Student: The target is ferredoxin from Halanaerobiaceae.

Target sequence: MANPEDKFPENVRGPFFVDEGCISCGLCMEKAPYNFTFTVGDKHAIVNKQPETEEEQEQCMEALKSCPVDAIGFQ

Starting antibody Fv, with heavy (HC) and light (LC) chains each numbered sequentially: VH: EVQLQESGPSLVKPSQTLSLTCSVTGDSITSDQWSWIRKFPGNKLEYMGYIKLRGSAYYHPSLKSRISITRDTSKNQYYLQLNSVTTEDTATYYCARNPLDYWGQGTSVTVSS VL: DIVLTQSPATLSVTPGDSVSLSCRASQSIHFNLHWYQQKSHESPRLLIKYASTLESGIPSRFSGSGSGTDFTLSINSVETEDFGMYFCQQLFSLPLTFGGGTKLEIK

Tutor: All structures and outcomes here come from comparing predicted complexes, not from measurement.

Student: The first trial changes HC tyrosine 50 to phenylalanine and LC phenylalanine 92 to tyrosine. What happens?

Tutor: HC Tyr50 hydrogen-bonds to the backbone of target Glu20, and LC Phe92 rests against target Cys25 and Pro68. The pair ranks worse, so the starting design remains the reference. HC Phe50 has no hydroxyl to make that bond, and LC Tyr92 keeps only Pro68. Either could be responsible.

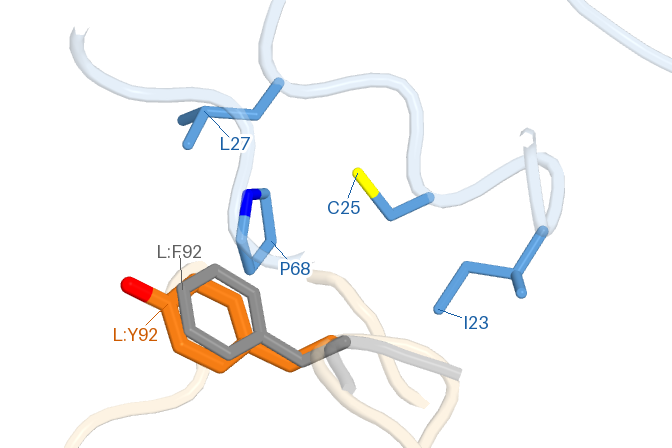
LC phenylalanine 92 to tyrosine near target Cys25 and Pro68, with the old side chain gray, the new one orange and the target blue. In every panel, a dashed line is a polar contact in that particular model; a bond that most other predictions lack is treated as absent in the text.

Student: What about HC aspartate 32 to threonine with LC histidine 30 to glycine?

Tutor: HC Asp32 forms a salt bridge with target Lys43, and LC His30 lies against target Leu27. The modelled interaction gets weaker. HC Thr32 still touches Lys43, whose salt bridge passes to HC Asp27. LC Gly30 loses Leu27, which may be the greater cost.

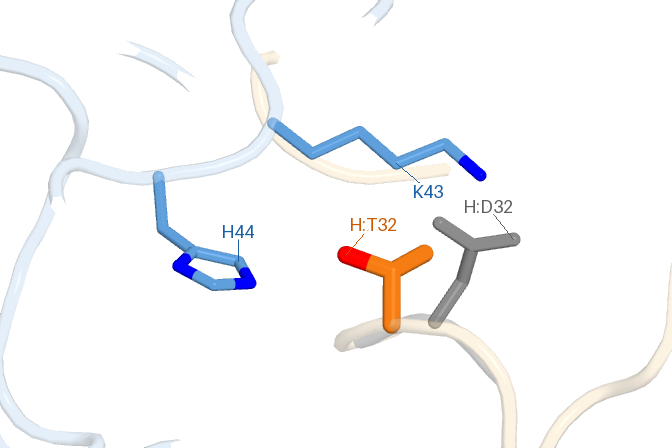
HC aspartate 32 to threonine, with target Lys43 and His44.

Student: And HC proline 99 to glycine?

Tutor: This CDR-H3 proline sits against target Asp42 and Lys43. The calculation disfavors the substitution. Glycine holds neither contact, and probably loosens the loop too.

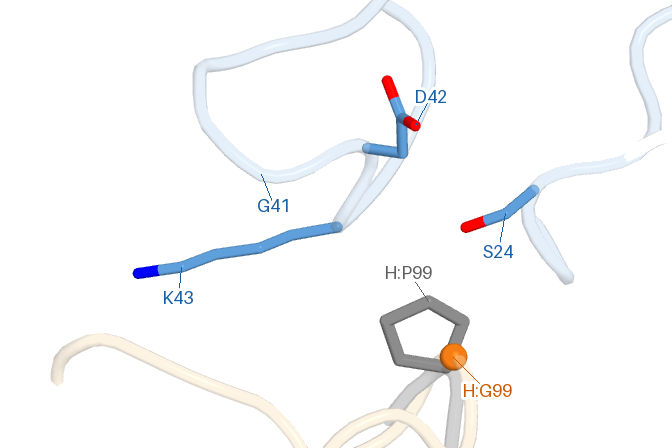
HC proline 99 to glycine, with target Asp42 and Lys43.

Student: Suppose HC tyrosine 50 goes to asparagine and HC leucine 53 to threonine?

Tutor: Besides the HC Tyr50 bond, this involves HC Leu53, which touches target Phe8, Pro9 and Glu20. The ranking is about the same, and the reference stays. HC Asn50 loses touch with the target, but HC Thr53 and Gln33 gain hydrogen bonds to target Glu20, perhaps offsetting the lost contacts.

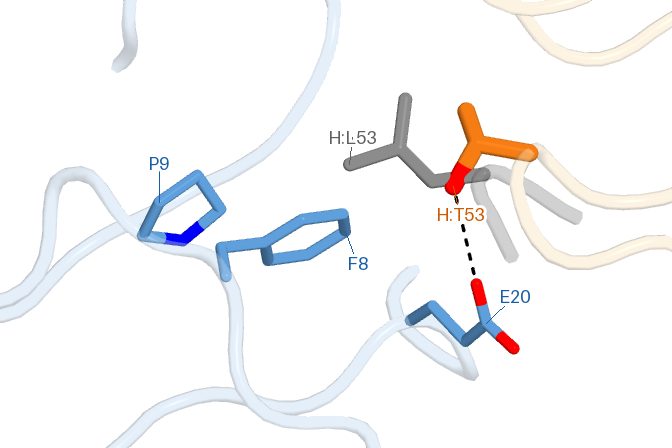
HC leucine 53 to threonine, with target Phe8, Pro9 and Glu20.

Student: How does LC leucine 91 to tryptophan fare?

Tutor: The leucine, in CDR-L3, meets target Ser24. The variant ranks far worse. No reliable bound arrangement emerges, so I can only infer that the indole ring is too large here.

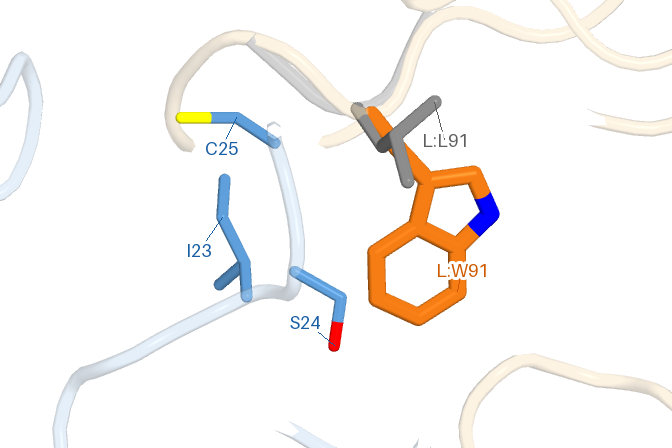
LC leucine 91 to tryptophan, with target Ile23, Ser24 and Cys25.

Student: And HC proline 99 to tyrosine?

Tutor: That again replaces the ring beside target Asp42 and Lys43. Predicted binding is much worse, and the placement of the antibody becomes uncertain. With glycine also disfavored, proline's compact, rigid shape seems to matter.

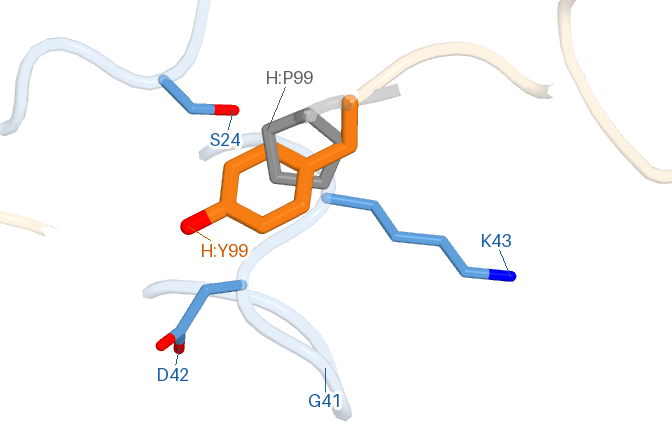
HC proline 99 to tyrosine, with target Asp42 and Lys43.

Student: Next door, what does HC asparagine 98 to leucine do?

Tutor: The asparagine only grazes target Lys43. The design ranks worse. Leucine merely brushes target Cys22, Ile23 and Lys43, while LC Asn32 loses its bond to the target Gly26 backbone and LC Phe92 leaves target Cys25. The cost may come indirectly, through a shifted fit.

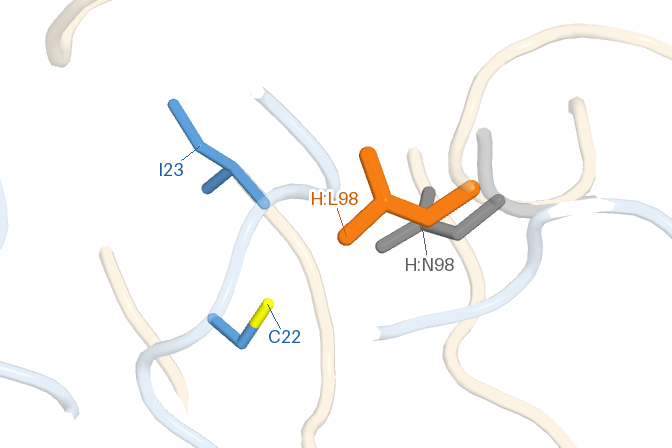
HC asparagine 98 to leucine, with target Cys22 and Ile23.

Student: What of HC glutamine 33 to arginine with LC leucine 91 to asparagine?

Tutor: HC Gln33 touches target Phe8, and LC Leu91 touches target Ser24. The pair is favored by the calculation and becomes the reference. HC Arg33 keeps Phe8 and hydrogen-bonds to the backbone of target Glu20, Cys22 and Lys43. LC Asn91 bonds to the backbone of target Ile23 and Ser24. Both plausibly satisfy exposed polar groups in the target's loops, though their shares of the gain cannot be separated.

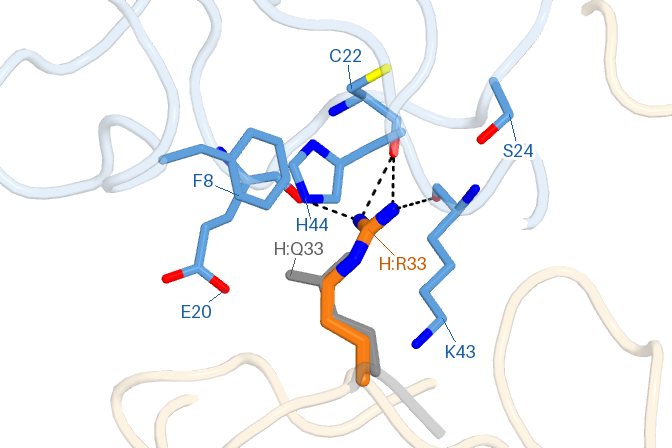
HC glutamine 33 to arginine, with target Phe8, Glu20, Cys22 and Lys43.

Student: On that background, what about HC tyrosine 50 to histidine?

Tutor: The tyrosine still bonds to the target Glu20 backbone. The modelled interaction gets stronger, and this is the new reference. Histidine itself makes no lasting contact, and HC Arg33 lets go of target Phe8 and Glu20. However, HC Asp27 takes over the target Lys43 salt bridge from HC Asp32, which now bonds to target His44, and HC Ser31 also bonds to Lys43. The smaller ring may let CDR-H1 settle differently.

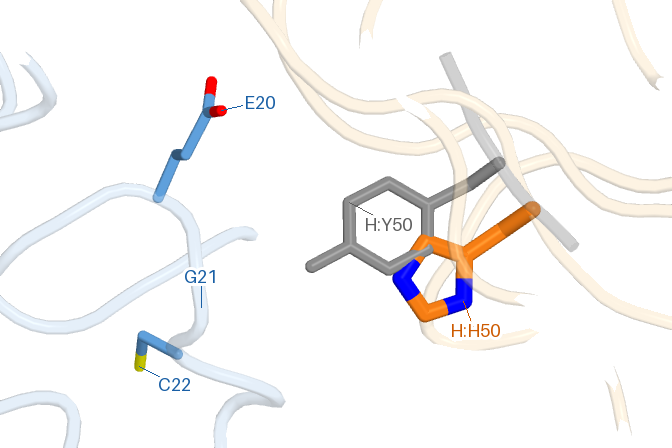
HC tyrosine 50 to histidine, with target Glu20 and Cys22.

Student: Then HC aspartate 32 to glycine?

Tutor: The aspartate touches target Lys43 and hydrogen-bonds to target His44. The ranking hardly moves, so the reference is kept. Glycine gives up these contacts, suggesting they are dispensable while its neighbors hold Lys43.

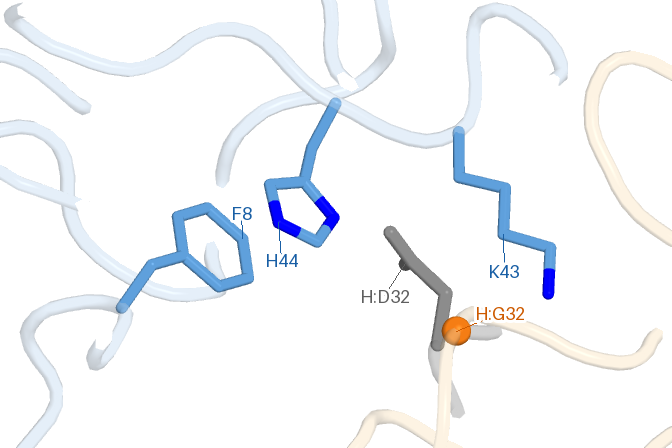
HC aspartate 32 to glycine, with target Lys43 and His44.

Student: How about HC leucine 53 to arginine with LC tyrosine 50 to histidine?

Tutor: HC Leu53 leans on target Phe8. LC Tyr50 lies against target Phe38 and Asp42 and bonds to the target Ser24 backbone. This pair is strongly disfavored. HC Arg53 trades Phe8 for target Pro9 and Glu20, LC His50 retains only Asp42, and LC Phe31 leaves target Gly26 and Glu30. Losing aromatic contacts on both sides may explain it.

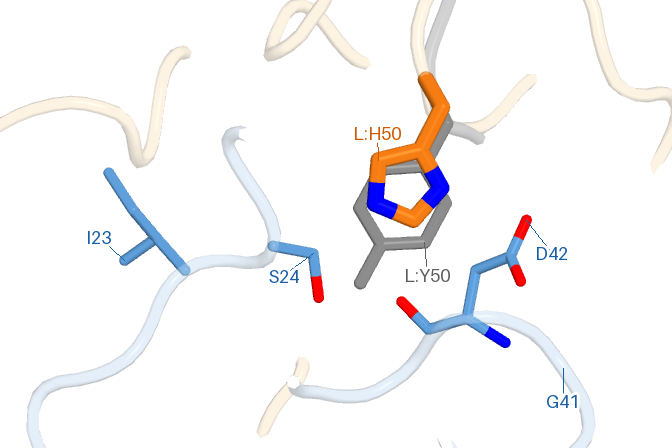
LC tyrosine 50 to histidine near target Ser24 and Asp42, with the old binder laid onto the new pose.

Student: And LC tyrosine 50 to asparagine alone?

Tutor: This tests the same contacts with target Ser24, Phe38 and Asp42. The variant is predicted to bind worse. Asparagine keeps none, and HC Pro99 also slips off Asp42. The site seems to need tyrosine's reach, with a ring for packing and a hydroxyl for bonding.

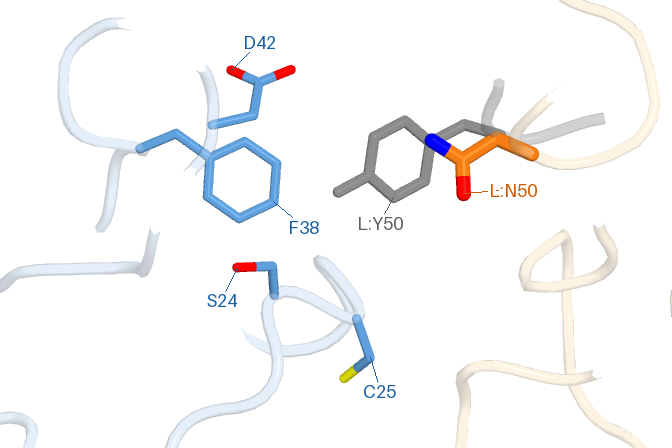
LC tyrosine 50 to asparagine, with target Ser24, Phe38 and Asp42.

Student: What does LC serine 93 to proline do?

Tutor: The serine has only a glancing contact with target Ile23. The design ranks far worse. There is no trustworthy complex to inspect, but proline restricts the backbone and may distort CDR-L3, whose neighboring residues engage the target.

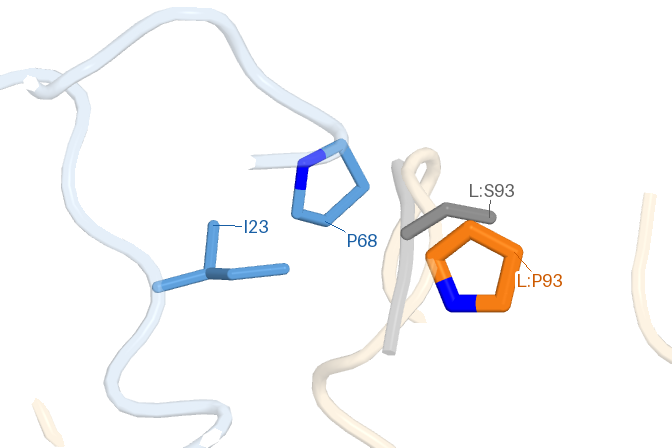
LC serine 93 to proline, with target Ile23 and Pro68.

Student: And HC aspartate 32 to leucine with HC serine 56 to tyrosine?

Tutor: HC Asp32 contacts target Lys43 and His44, while HC Ser56 hydrogen-bonds to target Glu20. The modelled interaction gets much weaker. HC Leu32 keeps only Lys43, HC Tyr56 just skims target Asp6 and Glu20, and HC Ser31 loses its Lys43 bond. Since glycine is tolerated at HC 32, I suspect added bulk or the lost HC Ser56 bond.

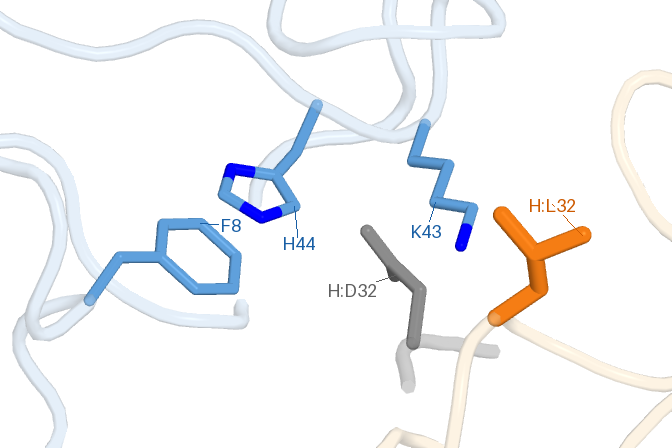
HC aspartate 32 to leucine, with target Lys43 and His44.

Student: What about HC leucine 53 to isoleucine with HC arginine 54 to tyrosine?

Tutor: HC Leu53 touches target Phe8. HC Arg54 lies along target Asp6 and Glu20 and bonds to the backbone of target Glu5 and Lys7. The calculation disfavors the pair. Most contacts survive, but the Glu5 bond goes, as do the HC Asp27 and Ser31 links to target Lys43, though HC Asp32 regains its salt bridge. Removing a positive charge from this acidic patch is a plausible cause.

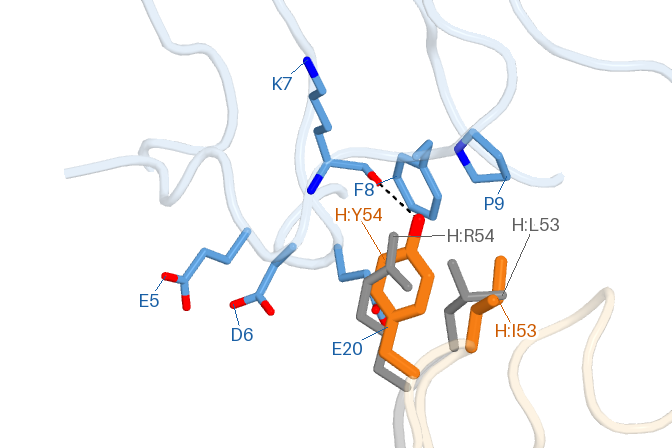
HC leucine 53 to isoleucine and arginine 54 to tyrosine, with target Glu5, Asp6, Lys7, Phe8 and Glu20.

Student: And LC asparagine 32 to serine?

Tutor: The asparagine touches target Cys25 and bonds to its backbone. The variant ranks better and becomes the reference. Serine keeps both interactions with a shorter side chain, while HC Arg33 loses a bond to target Ser24. The contacts do not explain the gain.

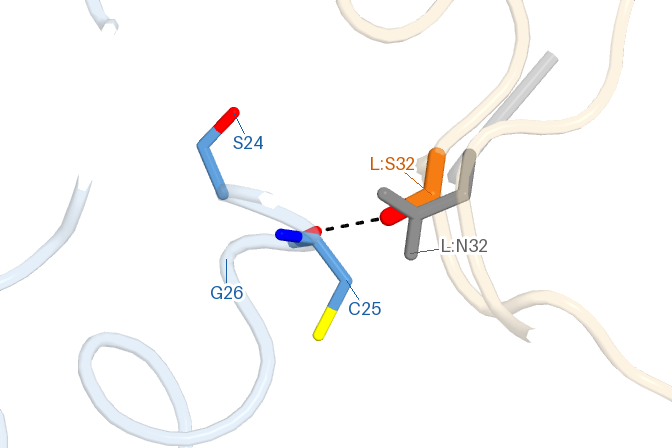
LC asparagine 32 to serine, with target Ser24, Cys25 and Gly26.

Student: Which design is best overall?

Tutor: The one carrying HC Arg33 and His50 with LC Ser32 and Asn91. It ranks far better than the start, and its interface is confidently predicted.

Final sequence: VH: EVQLQESGPSLVKPSQTLSLTCSVTGDSITSDRWSWIRKFPGNKLEYMGHIKLRGSAYYHPSLKSRISITRDTSKNQYYLQLNSVTTEDTATYYCARNPLDYWGQGTSVTVSS VL: DIVLTQSPATLSVTPGDSVSLSCRASQSIHFSLHWYQQKSHESPRLLIKYASTLESGIPSRFSGSGSGTDFTLSINSVETEDFGMYFCQQNFSLPLTFGGGTKLEIK

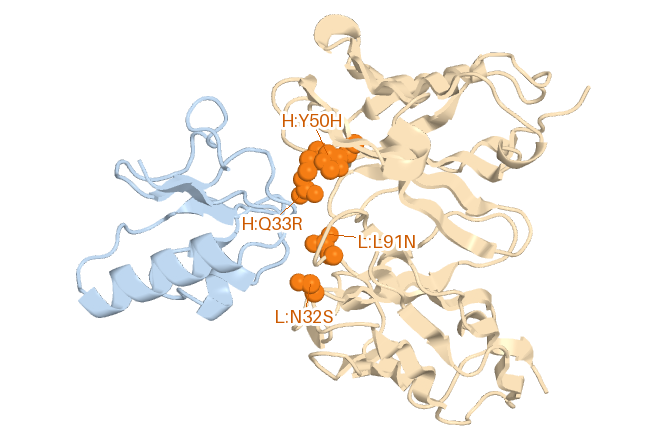
The whole final complex, with the target pale blue, the binder pale orange and side chains that differ from the start as orange spheres.

Student: So what does this target want from a binder?

Tutor: The predictions favor polar side chains that reach the target backbone from Cys22 to Cys25: arginine at HC 33, asparagine at LC 91 and serine at LC 32. They favor LC Tyr50 against target Phe38 and Asp42, compact HC Pro99 beside it, and histidine over tyrosine at HC 50.

Less firmly, since the evidence comes from paired substitutions, they favor HC Arg54 and Ser56 at the acidic patch around target Asp6 and Glu20, and LC His30 and Phe92 near target Leu27 and Pro68. Target Lys43 is met by acidic and hydroxyl groups from HC Asp27 and Ser31, while HC 32 can do without a side chain.

The calculation argues against large aromatics at LC 91 or HC 99, glycine at HC 99, leucine at HC 98, proline at LC 93 and shortening LC Tyr50.